The binder covers a mostly helical patch on an isochorismatase from Bacillaceae, where exposed hydrophobic side chains are bordered by charged ones. It is a 66-residue minibinder that meets this surface mainly with its first two helices.

Target sequence: MTRTALLIIDVQNGMFKRGSSVCNDAKLLYNLKKVTASAKSEGMPIFYIQHETKGKQLNRNSIEWQIHPFFKVEKDDEVIHKTTPDSFHQTNLEQKLRDRQIQHLVISGIQTEVCVDTTCRSAFSKGFSIDLILDAHSTWSSPDLSAHKIIQHHNRTLGWFTNLLSTDGFVERLK

Starting binder: MDEYLEILREIYIEDNDTEEELVYLLKIIYKIRGEELDEELINEIIEFYKSRGIDVEKYREELKKQ

Predicted structure:
Amino acid sequence: MTRTALLIIDVQNGMFKRGSSVCNDAKLLYNLKKVTASAKSEGMPIFYIQHETKGKQLNRNSIEWQIHPFFKVEKDDEVIHKTTPDSFHQTNLEQKLRDRQIQHLVISGIQTEVCVDTTCRSAFSKGFSIDLILDAHSTWSSPDLSAHKIIQHHNRTLGWFTNLLSTDGFVERLK
Amino acid sequence: MDEYLEILREIYIEDNDTEEELVYLLKIIYKIRGEELDEELINEIIEFYKSRGIDVEKYREELKKQ
């Protein structure tokens, strides 16, 4: 049996403010709620990645920096603080995963083309197998591409490094 | 109507939650979004759930305590 952990990347209050919230914010929160609930019911460890942008919106200890309270961090959960897009870079994430003998990661969160993308590729290079939950990551539109196109494009390209599954597929597989 | 009201309804049904828990999550969502729950909005929320078989009228005062 492969030991698996769920990564919830950067699902923090600053991502959900009215007028500047991530694309499909309501649906994203719904899907992440289902994913975390399913993981907890099966005893799967959950790692919450918490990004800090010192001197900016996600400043340490600000309301914006806090993990969204829709998700209750429990004693068996981990919180990993980072300051770059790569959840492994200069963090204790890899060590904590190795200490639990975790070989497989289920990845979700924000932002599709930055922290989610970077973390998927970093995990792959470090020898982890990866499921990316294709409807449990999101981003913002840029002047060049809509958020929808960014999400769709990255689900295709990250398929080189990950196995794709839907939220419902993840929940059903754990039953 | 806000997509949030619908996802909270779906969670309420799927998790077999109490109306109290639904109201708690609703207050959190509005607080994080930075939206004030004024009387008009509270009336709309109560009517949204009432029309869908969920009675949260008894939590009107709790909704005002945002």
């Amino acid at each position: 049996m492969t030991r698996t952990a769920l990564l919830i990347i950067d699902v923090q209050n600053g991502m959900f403010k009215r007028g500047s919230s991530v694309c499909n914010d309501a649906k994203l929160l719904y899907n992440l709620k289902k994913v975390t609930a399913s993981a907890k019911s099966e005893g799967m460890p959950i790692f919450y990645i918490q990004h800090e942008t010192k001197g900016k919106q996600l400043n340490r200890n600000s309301i914006e920096w806090q993990i969204h309270p829709f998700f209750k961090v429990e004693k068996d959960d981990e919180v990993i603080h980072k300051t770059t897009p790569d959840s492994f870079h200069q963090t204790n994430l890899e060590q904590k995963l190795r200490d639990r003998q975790i070989q497989h990661l289920v990845i979700s969160g924000i932002q599709t083309e930055v922290c989610v993308d970077t973390t998927c590729r970093s995990a792959f290079s470090k020898g982890f197998s990866i499921d990316l939950i294709l409807d449990a990551h999101s981003t913002w539109s840029s002047p060049d591409l809509s958020a929808h196109k960014i999400i769709q494009h990255h689900n295709r390209t990250l398929g080189w490094f990950t196995n794709l599954l839907s939220t419902d597929g993840f929940v059903e597989r754990l039953k | 109507m806000d997509e949030y009201l619908e996802i909270l309804r779906e969670i309420y049904i799927e998790d077999n939650d109490t109306e109290e828990e639904l109201v708690y999550l609703l207050k959190i969502i509005y607080k994080i979004r930075g939206e004030e729950l004024d009387e008009e909005l509270i009336n709309e929320i109560i009517e949204f759930y009432k029309s869908r078989g969920i009675d949260v009228e008894k939590y009107r005062e709790e909704l005002k305590k945002q």

Binder helix 1 runs along target D25, A26, L29, Y30 and K33, helix 2 reaches N13, R18 and P69, and both touch F70. All structures and binding effects here come from computation rather than experiment. Each step modifies the working design, the best one so far, and is compared with it.

## Step 1: Y12F and R33Y

Binder Y12 has no consistent target contact, while binder R33 forms a salt bridge with target D25 and a backbone hydrogen bond with target R18. Replacing both is predicted to be strongly deleterious, and the model can no longer place the binder reliably. Losing the salt bridge is a plausible cause, but Y12F could also contribute.

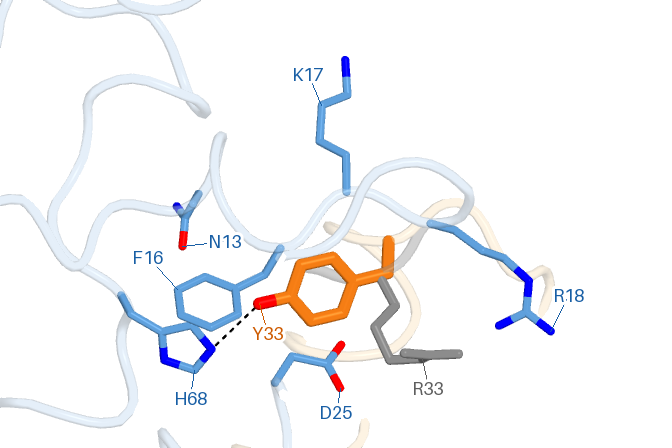
R33Y near target R18 and D25, with the old side chain in gray, the new one in orange and target residues in blue. Throughout, dashed lines are the polar contacts of just the one model drawn; some don't hold up in repeat predictions, and the text doesn't count them.

## Step 2: I32Y

I32, in binder helix 2, rests against target N13 and P69. With tyrosine here, the design is expected to be a much weaker binder. No convincing complex emerges, perhaps because the long, rigid ring cannot fit where the compact isoleucine sits.

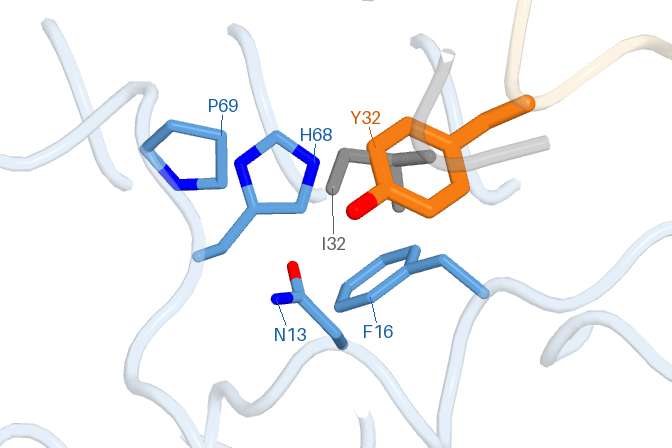
I32Y with target N13, F16, H68 and P69.

## Step 3: Y4I

Binder Y4 hydrogen-bonds to target D25 and lies against A26 and L29. The substitution is predicted to be severely deleterious, leaving the binding mode uncertain. Isoleucine is still hydrophobic, but it has neither the reach of the ring nor a hydroxyl for D25, and either loss could matter.

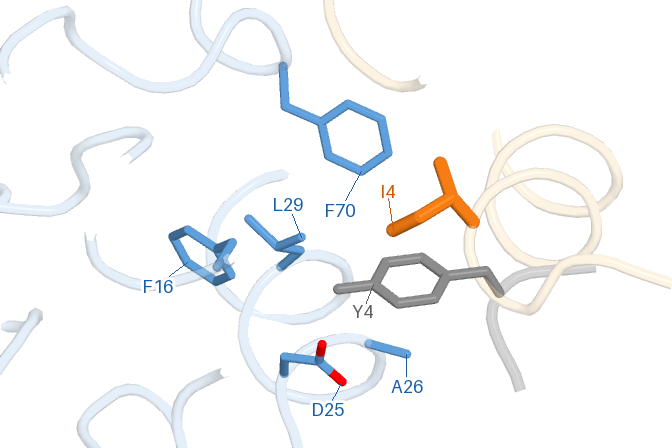
Y4I with target D25, A26, L29 and F70.

## Step 4: E10F

Binder E10, in helix 1, touches only target Y30. Phenylalanine is predicted to be beneficial and enters the working design.

F10 contacts Y30, K33 and K34, probably because its broad ring suits both the tyrosine and the hydrocarbon stems of the lysines. The surroundings shift too: binder E3 picks up target A26, and Y4 picks up F70. Binder I11 and E14 leave Y30, with E14 giving up its hydrogen bond and meeting A37 instead.

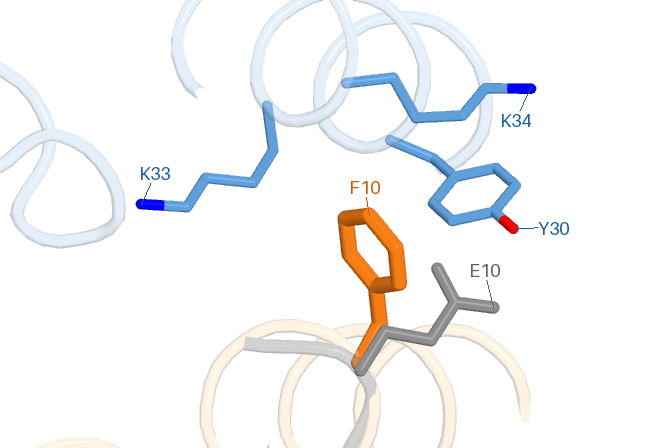
E10F with target Y30, K33 and K34, the old binder overlaid on the new pose.

## Step 5: E3K

Near the start of binder helix 1, E3 touches target A26. Reversing its charge is expected to give a far weaker binder. K3 still touches A26, so the contacts do not explain the drop. A positive charge may be unwelcome beside this lysine-rich target helix, or at the N-terminal end of the binder's own helix.

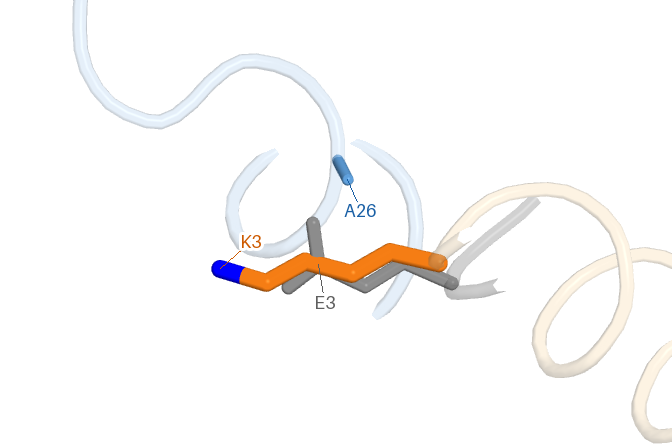
E3K beside target A26.

## Step 6: F10M

Binder F10 spans target Y30, K33 and K34. Methionine in its place is predicted to be strongly deleterious. M10 keeps only Y30, and binder E14 loses target A37. Hydrophobicity alone seems insufficient here, since a thin, flexible chain does not cover what the ring does.

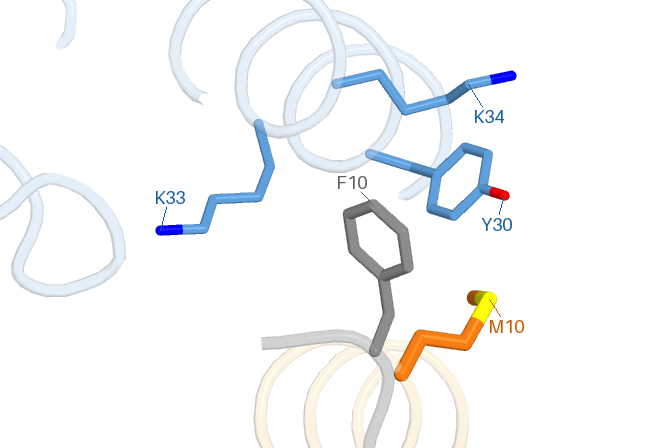
F10M with target Y30, K33 and K34.

## Step 7: I11E

Binder I11 sits against target K33 and F70. The glutamate variant is expected to be a much weaker binder, and its position on the target becomes unreliable. Although K33 might offer a charge partner, putting a carboxylate against F70 probably costs more than that pairing could return.

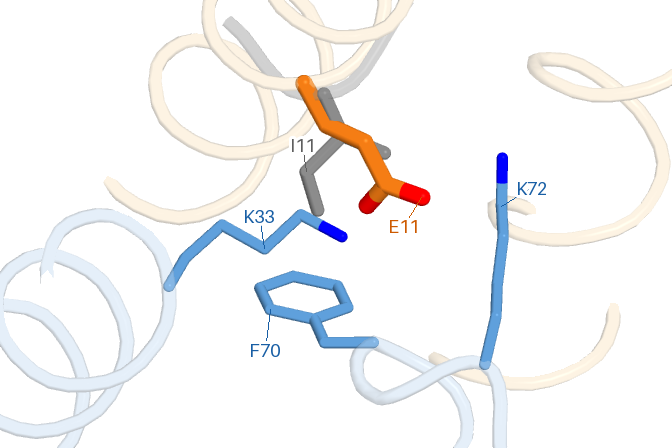
I11E with target K33, F70 and K72.

## Step 8: I11L and E35S

This step pairs a substitution at binder I11, which contacts target K33 and F70, with one at binder E35, a loop residue touching target R18. Together they are predicted to be highly deleterious, with no dependable binding mode. Leucine moves the side-chain branch outward, and serine removes a negative charge beside R18. Either could be responsible.

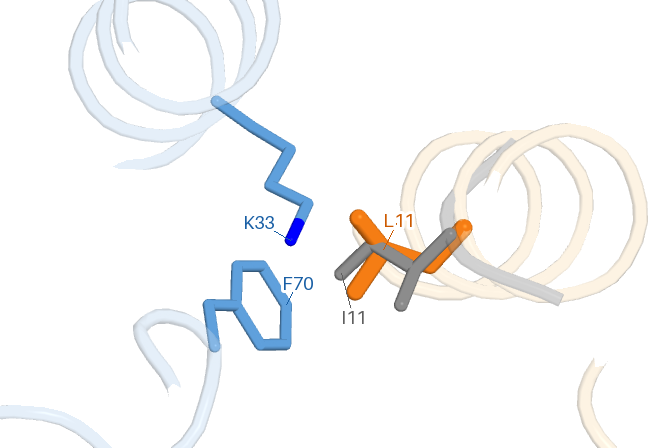
I11L with target K33 and F70.

## Step 9: E14M and R33N

Binder E14 touches target A37, and binder R33 forms its salt bridge with target D25. The double substitution is expected to yield a far weaker binder.

M14 keeps A37, but N33 loses the bridge and only grazes target F16 and R18. Binder Y4 also loses A26 and F70, and I7 loses Y30. As in step 1, suspicion falls on removing the arginine, though neither step changes it alone.

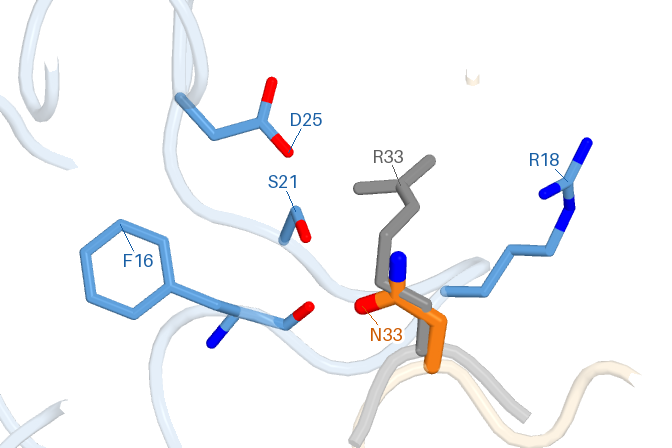
R33N with target F16, R18, S21 and D25.

## Step 10: L25M

L25, in binder helix 2, lies against target P69 and F70. Methionine is predicted to be deleterious. It keeps both contacts, but binder Y4 loses F70, and binder R33 ends up close to the likewise positive target R18. The more flexible side chain may let the helices settle less favorably.

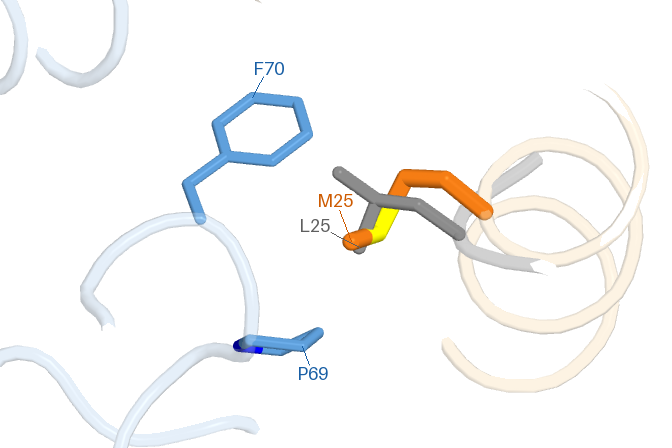
L25M with target P69 and F70.

## Step 11: I32G

Here binder I32 gives up the side chain that contacts target N13 and P69. The result is expected to be a much weaker binder.

G32 only brushes target K17 and R18. Binder Y4 loses its packing against D25, the R33 salt bridge to D25 disappears, and E35 no longer rests against R18. Glycine probably leaves a gap and loosens the helix. Taken with step 2, this suggests the site needs a medium-sized hydrophobic residue.

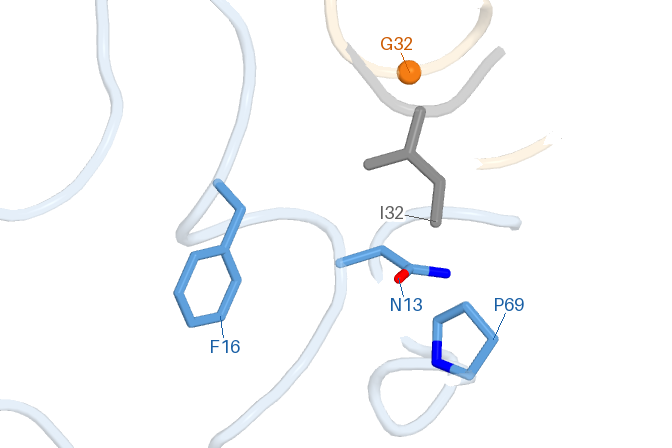
I32G with target N13, F16 and P69.

## Step 12: I7V

Binder I7 is surrounded by target A26, Y30 and F70. Trimming it to valine is predicted to be beneficial, so V7 is carried forward. It touches the same residues, leaving no obvious explanation in the contacts. A slightly smaller side chain may simply let helix 1 sit more comfortably.

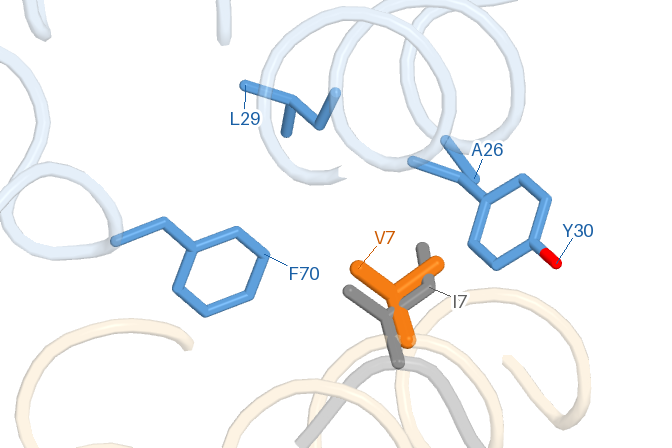
I7V with target A26, L29, Y30 and F70.

## Step 13: I11L and E35P

Binder I11 contacts target K33 and F70, while binder E35 forms a salt bridge with target R18. Substituting both is predicted to be strongly deleterious, and the model finds no trustworthy placement. Proline removes the charge and constrains the loop. However, this step and step 8 both introduce L11 and remove E35, so they cannot tell us which matters.

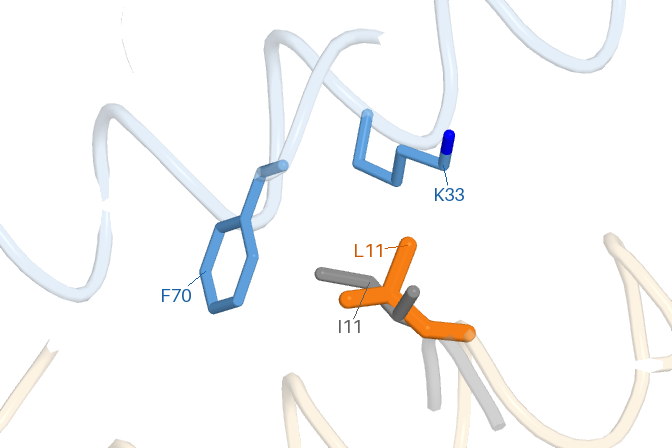
I11L beside target K33 and F70.

## Step 14: F10E

Binder F10, lying across target Y30, K33 and K34, reverts to its original glutamate. This is expected to make a far weaker binder. E10 touches only Y30, and a salt bridge between binder D15 and target K33 is lost. Despite the nearby lysines, covering this surface appears more valuable than offering it a negative charge.

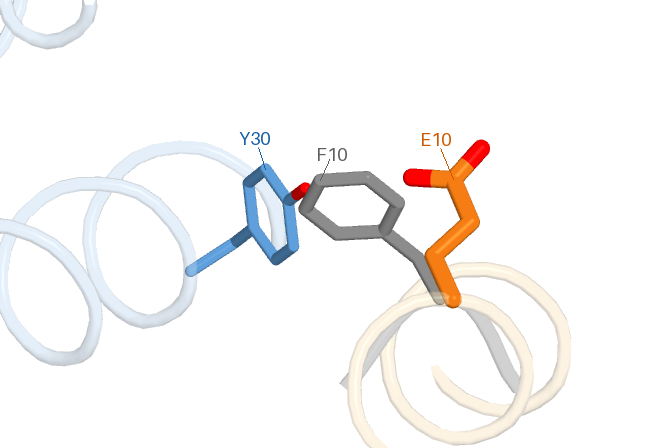
F10E beside target Y30, with the old binder superimposed on the new pose.

## Step 15: K31F

K31, in binder helix 2, makes only marginal contact with target I63. Phenylalanine is predicted to be neutral, and the working design keeps the lysine. F31 does settle against I63, but the contact may be too peripheral to make a difference.

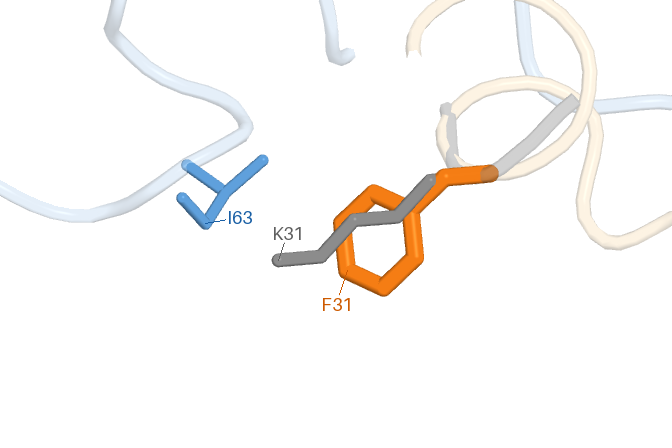
K31F beside target I63.

## Step 16: I11V and Y24Q

Binder I11 touches target K33 and F70, whereas binder Y24 has no lasting contact with the target. The pair is predicted to be beneficial, and both substitutions join the working design.

V11 retains K33 and F70, Q24 stays off the interface, and binder V7 gains target L29. Valine keeps isoleucine's branching next to the backbone with less bulk, which might allow a closer fit. Y24Q could instead act through the binder's own fold, so neither can be credited alone.

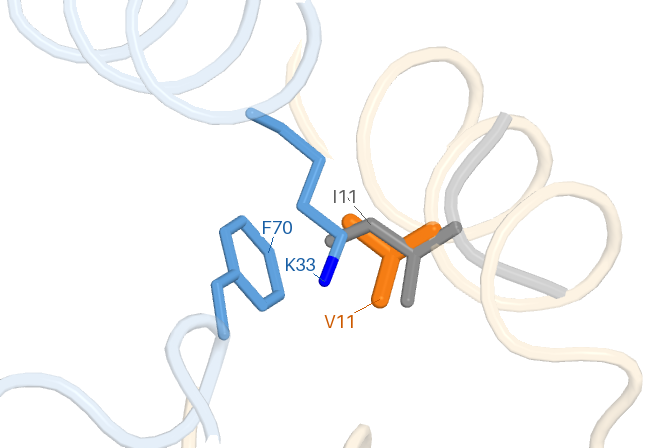
I11V with target K33 and F70.

## Step 17: L8I

Binder L8, in helix 1, contacts target F70. With isoleucine, the design is expected to be a stronger binder, and the substitution is kept. I8 also contacts only F70, so the reason is unclear. Its different branching may match the ring or the neighboring binder helix better.

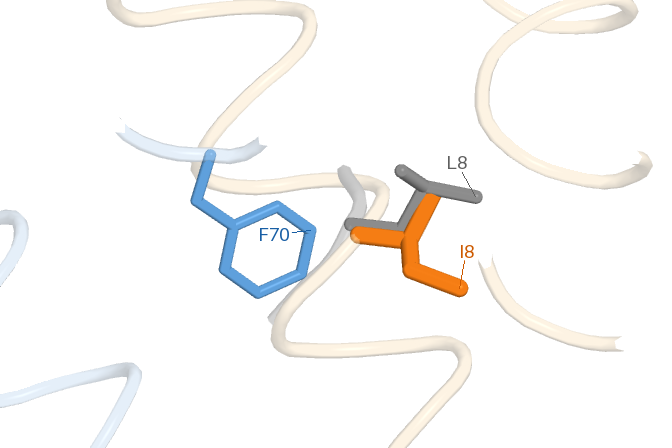
L8I beside target F70.

## Step 18: F10R

Binder F10 again starts out covering target Y30, K33 and K34. Arginine is predicted to be deleterious, so the phenylalanine stays. R10 reaches only Y30, and binder V7 loses target L29. Like methionine and glutamate, arginine seems unable to stand in for the ring, and its charge may also clash with the lysines.

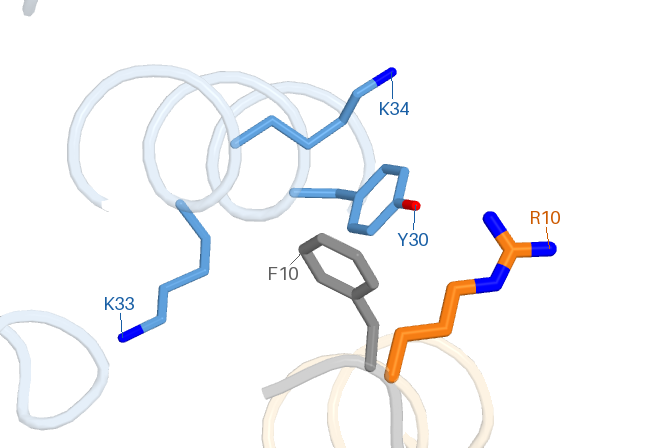
F10R with target Y30, K33 and K34.

## The final design and what the target wants

The best design is the one from step 17, carrying I7V, L8I, E10F, I11V and Y24Q. It has a confidently modelled interface and is expected to be a much stronger binder than the starting design.

Final binder: MDEYLEVIRFVYIEDNDTEEELVQLLKIIYKIRGEELDEELINEIIEFYKSRGIDVEKYREELKKQ

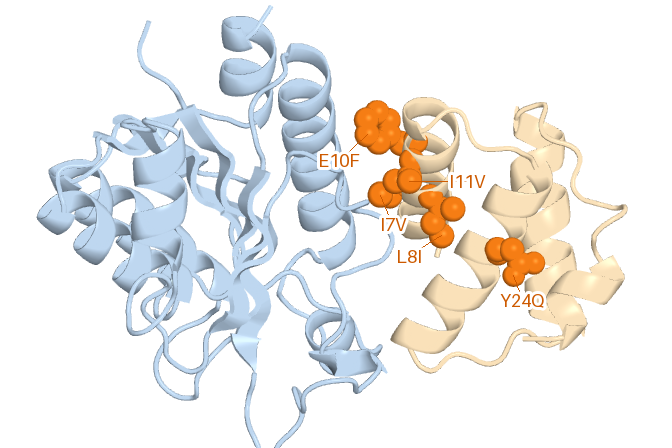
The final complex, with the target in pale blue, the binder in pale orange and the side chains that differ from the start as orange spheres.

The predictions favor compact hydrophobic side chains around target F70 and P69. In binder helix 1, that means valine at 7, isoleucine at 8 and valine at 11, the last tested only alongside Y24Q. In helix 2, leucine is preferred to methionine at 25, and isoleucine to tyrosine or glycine at 32. Binder I28 and I29 complete this surface but were not varied.

Aromatic residues are favored on either side of binder V7: Y4 hydrogen-bonds to target D25 and covers A26 and L29, while F10 spans Y30, K33 and K34. Around the rim, the model pairs binder R33 with target D25, E35 with R18, and D15 with K33 and K72. These charges look worth keeping, although none was tested in isolation.

The predictions argue against lysine at binder position 3, isoleucine at 4, flexible or charged replacements at 10, and glutamate at 11. Leucine at 11 is suspect but was never separated from the loss of E35, and an aromatic ring at 31 brings no predicted gain.